# A nanobody against oxidized purine nucleoside triphosphate hydrolase

A loop tryptophan, set among other aromatic side chains, was the landmark of this site on the target, oxidized purine nucleoside triphosphate hydrolase. All structures and outcomes described here came from computation, and none from experiment.

Target sequence: MDVSLCLIVRREDGKIRHVLLAMKKRGFGRGWWNGSGGKIEKNETVEQCAVRETGEEIGLTISESHLKKAGVIDFFFPSNPEWDQRMHVYLVGSWQGEPAETEEMRPKWFRTEEVPYNEMWPTDAYWLPQVLEGKMVTGSFTIGEDYQIFKNRIKEVKSLE

Starting nanobody: QVQLVESGGGLVQAGGSLRLSCAASGSSVSNYVMGWYRQAPGKQRELVAVIAGPLYIDYADSVEGRSTISSDNAKNTVYLQLSSLKPEDTAVYYCNAEPFVIAGSSGGDGYWGQGTQVTVSS

Backbone model:
Amino acid sequence: MDVSLCLIVRREDGKIRHVLLAMKKRGFGRGWWNGSGGKIEKNETVEQCAVRETGEEIGLTISESHLKKAGVIDFFFPSNPEWDQRMHVYLVGSWQGEPAETEEMRPKWFRTEEVPYNEMWPTDAYWLPQVLEGKMVTGSFTIGEDYQIFKNRIKEVKSLE
Amino acid sequence: QVQLVESGGGLVQAGGSLRLSCAASGSSVSNYVMGWYRQAPGKQRELVAVIAGPLYIDYADSVEGRSTISSDNAKNTVYLQLSSLKPEDTAVYYCNAEPFVIAGSSGGDGYWGQGTQVTVSS
């Protein structure tokens, strides 16, 4: 399945200095920080999903034309193959509105050097630092039942085509 | 793909207990993040409990300490044991099955049962 992840960022002198994360309030992964996003709906593009989920989860209005693709990452779950998914990572530096707490998520700004990787999916530490440095990434993870990373293959790329 | 049928609801006095069952068919419960939700009249549906794989269980604050979610993969069934029931626990209880989604937050999508009524009298 395809999923979108949107990271709202602030830049200073062309460098990302802050990222908006949101704490998941309910369900699997409750208490962990993530970007806004989710599974695509029928007849929806991954870009449309990024826009829709960002509005629903953190109350921000973003434009598809302002999405910057920063990664494509495959997740494989040998014990639960139905969970296999491709994550499309987007950066957004322009939005309307103010981050708002919703039923699903509680947003907070983090300085890039203060991102709480130990309160996030363990995989995020392998790719998010590079994305916050302005790099594009691709690759895959193989995940066990206890969230152990059995295998990871993350690499920097020049384009995502 | 997966069909879910809840049972075990009913009328119970405050302080009482019930065990709700969610029988699945068409697919294994082990393939999903399994959840119990409830909806009281005039309120939005809210998460009660979730179970994913053998080690992940979480509860809404409102039922923590008074509820237990479990699965029996051999019977393809998920249970919700409720105890110390209060009138505010009165609701239709729904079982839900959905794939894990690593990005953002995705609660309550996927396959739903028809629900089972729990009524707690004072």
């Amino acid at each position: 399945m395809d999923v979108s992840l949107c990271l709202i960022v602030r830049r200073e002198d062309g460098k990302i200095r802050h990222v908006l994360l949101a704490m998941k309030k309910r369900g699997f992964g409750r208490g962990w920080w993530n970007g806004s996003g989710g599974k695509i709906e029928k007849n929806e593009t991954v870009e449309q999903c990024a826009v829709r989920e960002t509005g629903e989860e953190i109350g921000l209005t973003i434009s598809e034309s302002h999405l910057k693709k920063a990664g494509v990452i495959d997740f494989f779950f040998p014990s639960n193959p139905e969970w296999d998914q491709r994550m499309h990572v987007y950066l957004v530096g322009s939005w309307q509105g103010e981050p708002a707490e919703t039923e699903e998520m509680r947003p907070k700004w983090f300085r890039t050097e203060e991102v709480p990787y130990n309160e996030m999916w363990p995989t995020d530490a392998y790719w998010l630092p590079q994305v916050l440095e302005g790099k594009m990434v691709t690759g895959s993870f193989t995940i066990g039942e206890d969230y152990q990373i059995f295998k990871n293959r993350i690499k920097e790329v020049k384009s995502l085509e | 793909q997966v069909q879910l049928v809840e049972s075990g609801g009913g009328l119970v006095q405050a302080g009482g207990s019930l065990r709700l069952s969610c029988a699945a068919s068409g697919s294994s419960v082990s393939n999903y993040v399994m959840g119990w939700y409830r909806q009281a009249p005039g309120k939005q549906r809210e998460l009660v409990a979730v179970i994913a794989g053998p080690l992940y269980i979480d509860y809404a604050d409102s039922v923590e300490g008074r509820s237990t979610i479990s699965s029996d993969n051999a019977k393809n069934t998920v249970y919700l044991q409720l105890s110390s029931l209060k009138p505010e626990d009165t609701a239709v209880y729904y079982c839900n099955a959905e794939p894990f989604v690593i990005a953002g937050s995705s609660g309550g999508d996927g396959y739903w049962g028809q629900g089972t009524q729990v009524t707690v009298s004072s």

Numbering runs sequentially along each chain, without an antibody scheme. That tryptophan was target W121, and binder F100, in CDR3, lay against it and target F28, F77 and W83. Every change below was made in the binder, and each variant was compared with its parent, the best design up to that point.

## The CDR2 flank and the CDR3 loop

Introduced together, Y32P and Y59G were predicted to be neutral for binding, and the parent stayed. Binder Y32 had only grazed target W83, and proline made no steady contact. Position 59 brushed target R30 before and after, so neither ring seemed to contribute much.

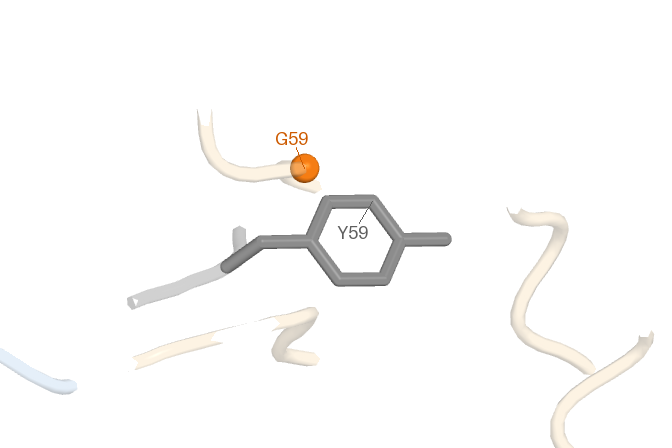
Y59G, with no target residue near enough to draw; close-ups show old side chains in gray, new ones in orange and target residues in blue. The close-ups each come from a single predicted structure, whose polar contacts are dashed; the text goes by what most predictions agree on, which may be fewer bonds.

Y56F, P99I and S105Y conserved the predicted affinity and were not kept. Binder F56 still lay against target G27 and F28 but lacked the hydroxyl that had bonded to the target backbone. Binder I99 settled against target M1, E82 and W83, while Y105 traded a hydrogen bond with target E104 for bonds to the backbone of target A22, N34 and S36. The added contact brought no net gain.

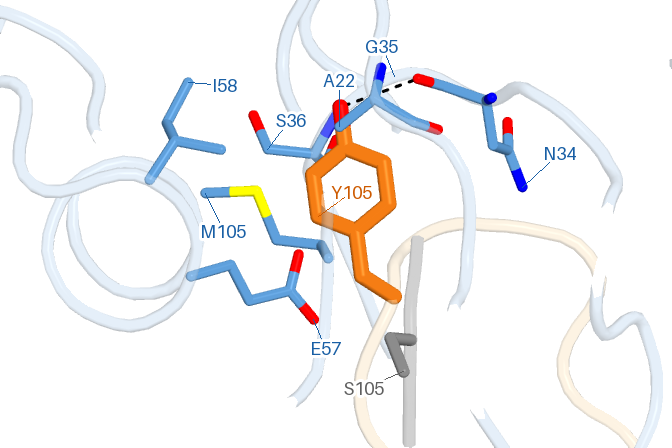
S105Y with target A22, N34, G35, S36, E57, I58 and M105.

Predicted binding for the Y56L, F100R and G104N variant was far weaker than for the parent, and no reliable pose emerged. Arginine at binder 100 would have brought a charge into the aromatic cluster, a plausible cost, but the other changes could also have been responsible.

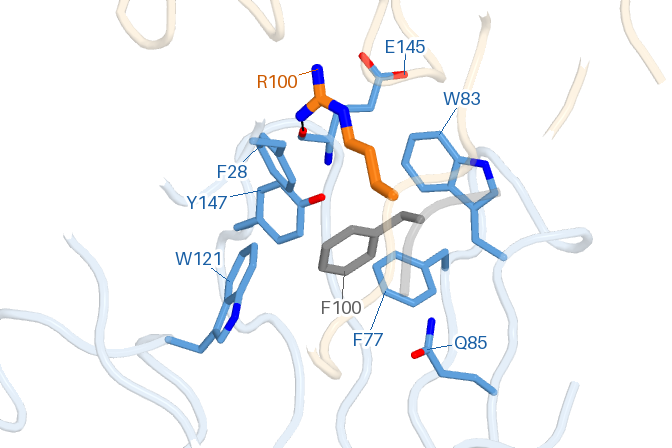
F100R with target F28, F77, W83, Q85, W121, E145 and Y147.

## Around target R26 and E57

With N31S, S105G and G110D in place, predicted binding rose, and this variant became the parent. Binder S31 added a hydrogen bond to target E82, and D110 formed a salt bridge with target R26 where glycine had made no steady contact. Binder G105 gave up the serine's side-chain contacts but kept its backbone bond to target E57. No single change could be credited.

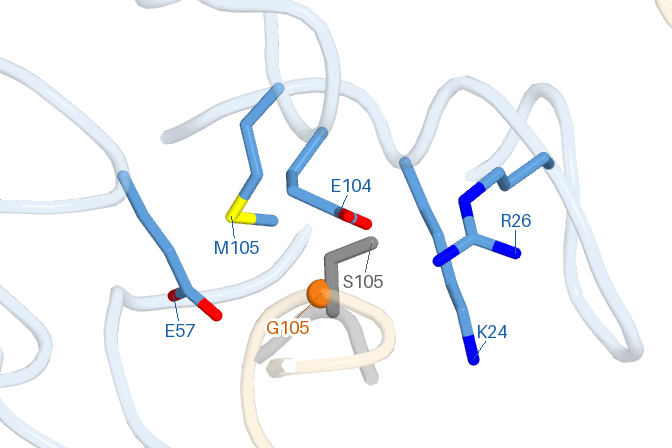
S105G with target K24, R26, E57, E104 and M105.

The Y56M and A103L variant was predicted to bind far less avidly than the parent. Binder M56 still touched target F28 and Y147, and L103 reached beyond target L5 and M87 to W121. Neighbouring binder I102 lost its backbone bond to target N34, so the leucine may have crowded the loop.

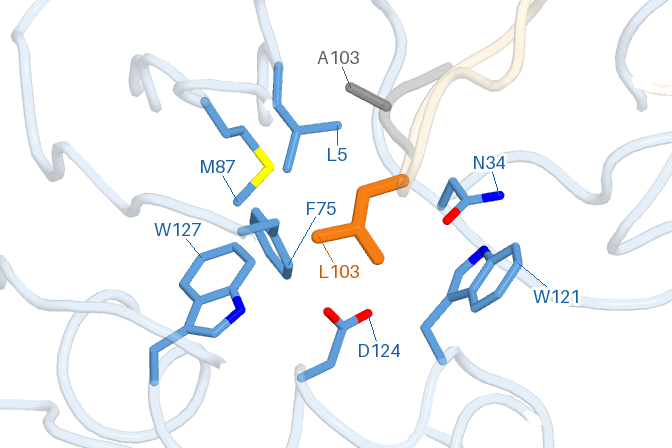
A103L with target L5, N34, F75, M87, W121, D124 and W127.

E98Y and G104Q were a setback for modelled binding. Binder E98 had formed a salt bridge with target R26, whereas tyrosine only skimmed target K24 and F28. Binder Q104 rested against target N34 but lost glycine's backbone bond to target G35.

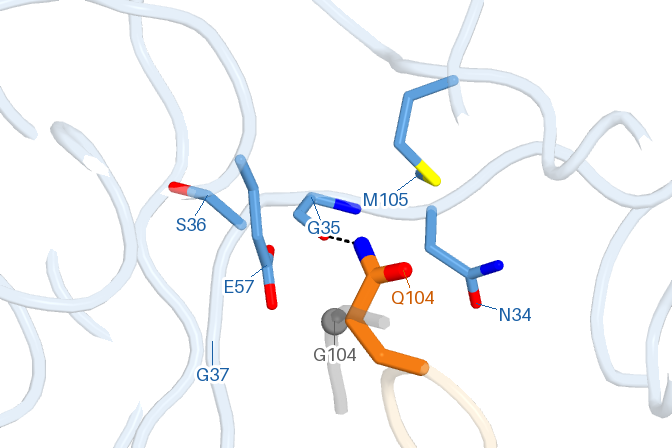
G104Q with target N34, G35, S36, G37, E57 and M105.

S31N, F100L and D110G left the expected affinity about the same, so the parent stood. The hydrogen bond to target E82 and binder D110's salt bridge disappeared, suggesting that neither was essential. Binder L100 kept the phenylalanine's aromatic partners and its backbone bond to target Q85, so a nonpolar side chain without a ring apparently sufficed.

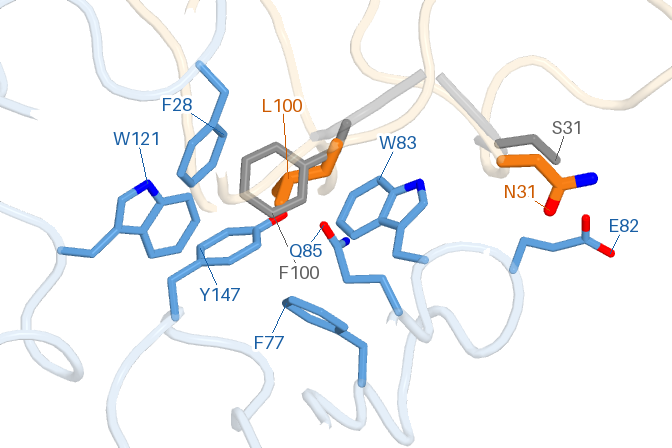
F100L and S31N with target F28, F77, E82, W83, Q85, W121 and Y147.

Computed binding strength for N96W, S106N and D109W was level with the parent, which was retained. Binder W96 reached target G27, and N106 preserved the backbone bond to target E104. Binder W109 removed a negative charge near target E41 but found no steady partner.

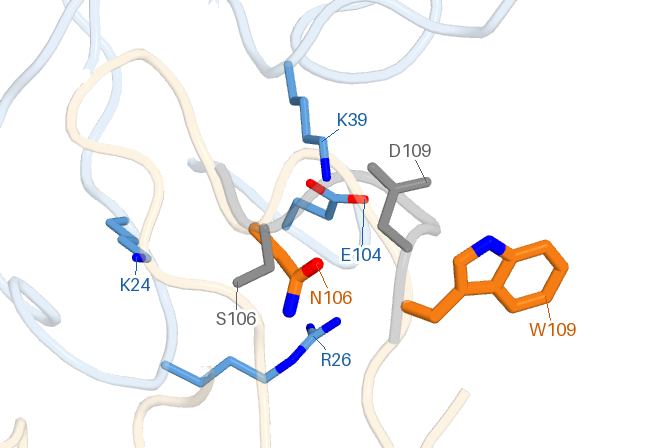
S106N and D109W with target K24, R26, K39 and E104.

## From target E145 to W83

With P54L and E98L, predicted binding rose, and the pair was carried forward as the parent. Binder L54 lay against target E145 and bonded backbone to backbone with target D146, while L55 met target F28 and F77. Binder L98 exchanged the salt bridge for packing against target R26, whose long side chain offers nonpolar surface. The D146 bond had also appeared in the preceding neutral variant, so it was probably not the whole explanation.

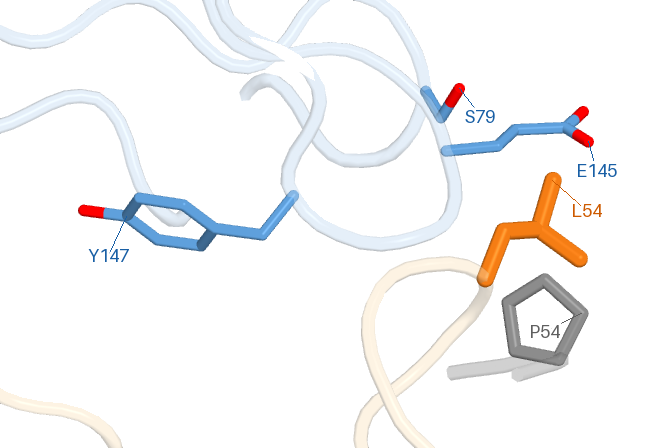
P54L with target S79, E145 and Y147.

The A52Y and S106Y variant was expected to bind far less avidly. Both tyrosines reached target F28 and W121, but the pose shifted and binder L55 left target F28, F77 and W83. The rings may have been too bulky for the original arrangement.

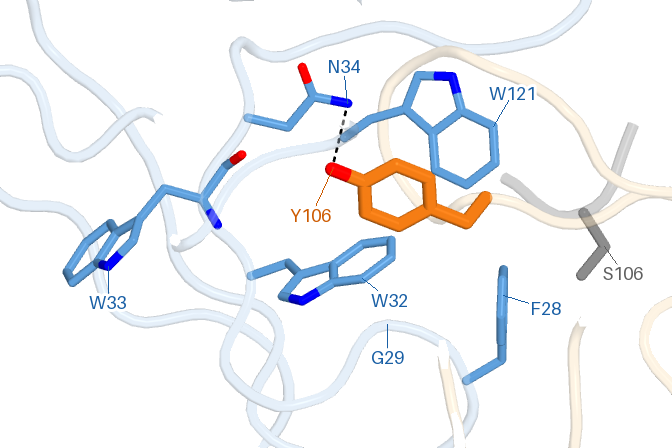
S106Y with target F28, G29, W32, W33, N34 and W121, the parent overlaid on the variant's pose.

S31R, G108I and D110N were a predicted setback. Binder R31 kept the backbone bond to target W83 and touched E82, while I108 hardly engaged the target. Binder N110 lost the salt bridge to target R26, though an earlier variant had tolerated that loss. The backbone bonds from binder V101 to target K24 and binder S106 to target E104 also went, hinting at a disturbed CDR3.

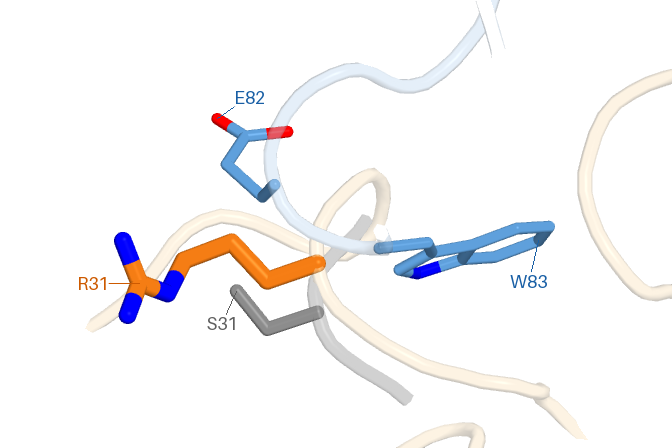
S31R with target E82 and W83.

## The CDR3 tip and its surroundings

I102V and A103P greatly compromised the modelled affinity. The shorter binder V102 lost both packing and a backbone bond with target W121. Binder P103 stayed against target L5 and M87 but left V3. Proline restricts the backbone and lacks an amide hydrogen, which may have suited this hydrogen-bonded loop poorly.

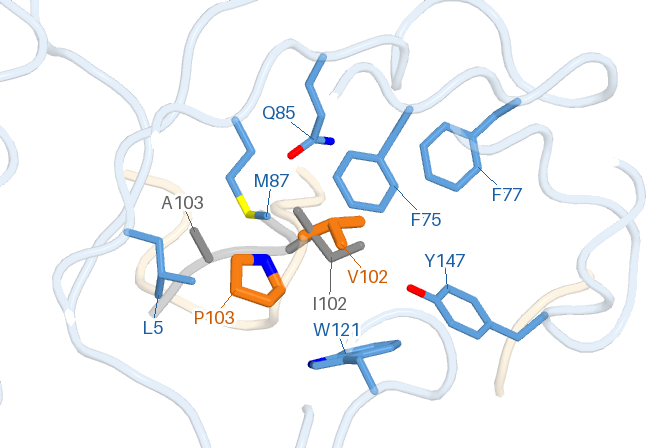
I102V and A103P with target L5, F75, F77, Q85, M87, W121 and Y147.

Predicted binding for G53T and S106G was weaker than for the parent. Binder 53 remained in faint contact with target N80 and W83. Binder G106 lost the backbone bond to target E104, and binder F100 and V101 lost theirs to target Q85 and K24. Extra flexibility may have loosened the loop.

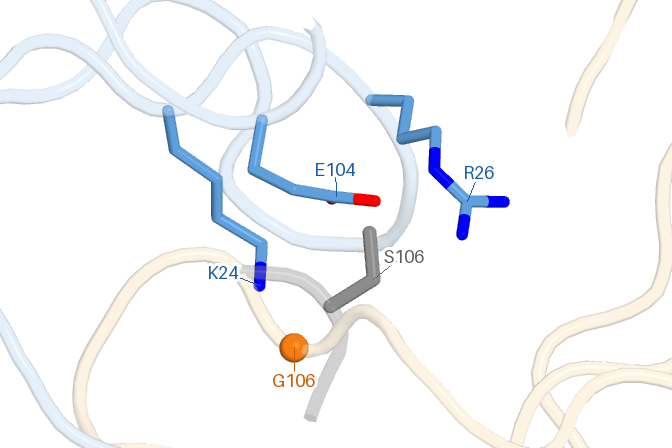
S106G with target K24, R26 and E104.

With D58T and G104D, computed binding fell sharply. Binder 58 lost only a marginal contact with target R30. Binder D104, however, gave up the backbone bond to target N34 and placed a negative charge near target E57, probably adding repulsion to the cost of a side chain there.

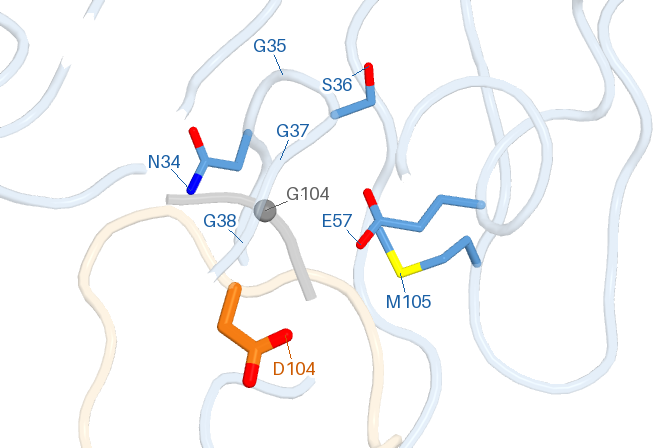
G104D with target N34, G35, S36, G37, G38, E57 and M105.

The D58E and V101L variant was predicted to bind less avidly. The longer binder E58 gained a salt bridge with target R30. Binder L101 met target K39 but abandoned valine's contacts with target V3 and G38 and its backbone bond to target K24, losses that may have outweighed the new charge pair.

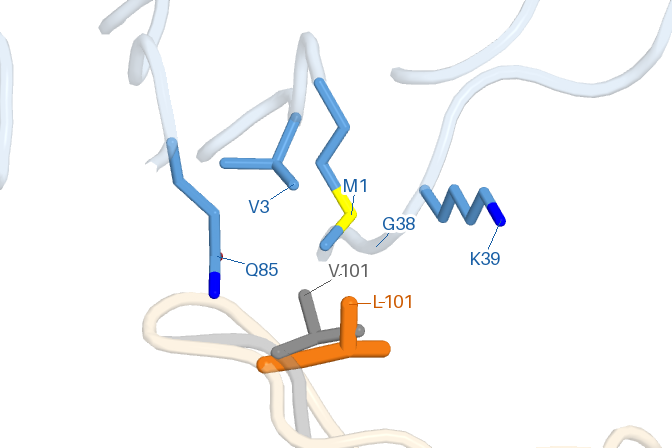
V101L with target M1, V3, G38, K39 and Q85.

## CDR2 and the aromatic patch

L55Y, D58S and G104L were a large setback for predicted binding. Binder Y55 left target F28 but spread over target S79, N80, I143 and G144, and S58 had no steady partner. Binder L104 made broad contact around target N34 and E57, yet binder F100 and V101 lost their backbone bonds. The new bulk seemingly came at the expense of the loop's fit.

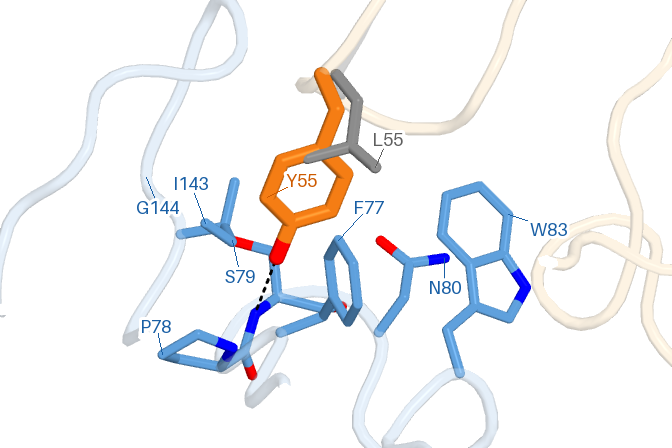
L55Y with target F77, P78, S79, N80, W83, I143 and G144.

S31N and L54R conserved the computed affinity and were not adopted. Binder 31 kept its backbone bond to target W83, and binder 54 its bond to target D146. Arginine added a salt bridge with target E145 without evident benefit.

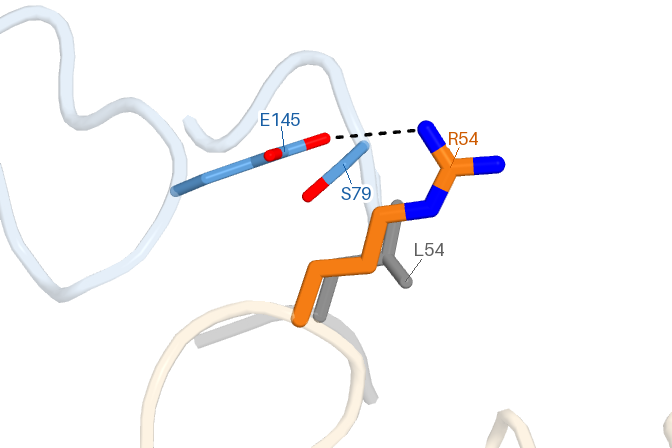
L54R with target S79 and E145.

Predicted binding for Y56E, G104Y and G108I was far below the parent's, with no dependable pose. Binder 56 lost the ring that had met target F28, and binder 104 again acquired a side chain. Without a pose, contacts could not explain the result.

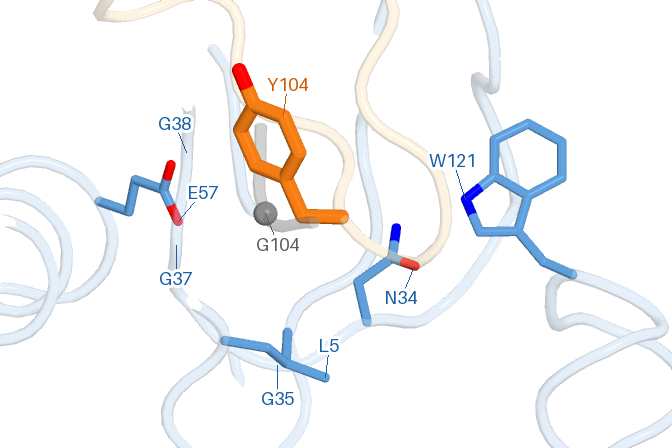
G104Y with target L5, N34, G35, G37, G38, E57 and W121.

## What the target wants from a binder

The best design carried N31S, P54L, E98L, S105G and G110D. It was predicted to bind better than the starting nanobody, with a moderately confident interface.

Final sequence: QVQLVESGGGLVQAGGSLRLSCAASGSSVSSYVMGWYRQAPGKQRELVAVIAGLLYIDYADSVEGRSTISSDNAKNTVYLQLSSLKPEDTAVYYCNALPFVIAGGSGGDDYWGQGTQVTVSS

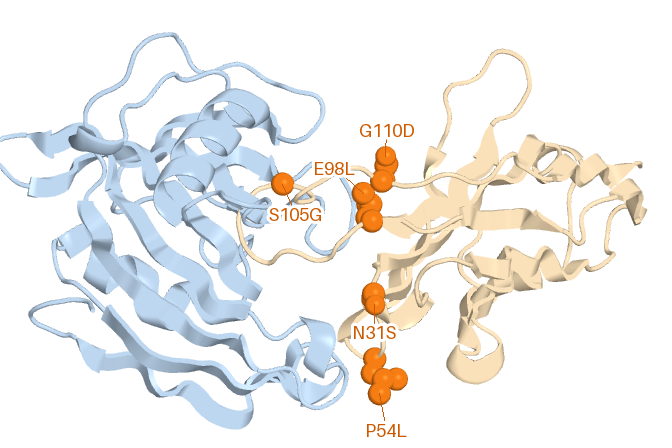
The final complex, with the target pale blue, the binder pale orange and side chains that differ from the start as orange spheres.

The predictions favored a CDR3 that combined compact nonpolar side chains with backbone hydrogen bonds. Binder 100 took phenylalanine or leucine against target F28, F77, W83 and W121. Binder V101 fitted beside target V3, I102 against target F75 and W121, and A103 against target L5 and M87. Binder G104, G105 and S106 presented their backbone to target N34, K24, E57 and E104, although tyrosine at 105 and asparagine at 106 were tolerated.

In CDR2, the predictions favored a small residue at binder 52, leucine at 55 and an aromatic ring at 56, all meeting target F28. Binder 54 accepted leucine or arginine beside target E145, and binder 31 serine or asparagine beside target W83. Binder L98 and D110 suited target R26, but added salt bridges were no reliable guide to improvement.

The models argued against any side chain at binder 104, especially an acid near target E57. They also disfavored bulk or proline at binder 103, a charge at 100 and loss of the ring at 56. Since all these changes came in combination with others, each warning remained an inference.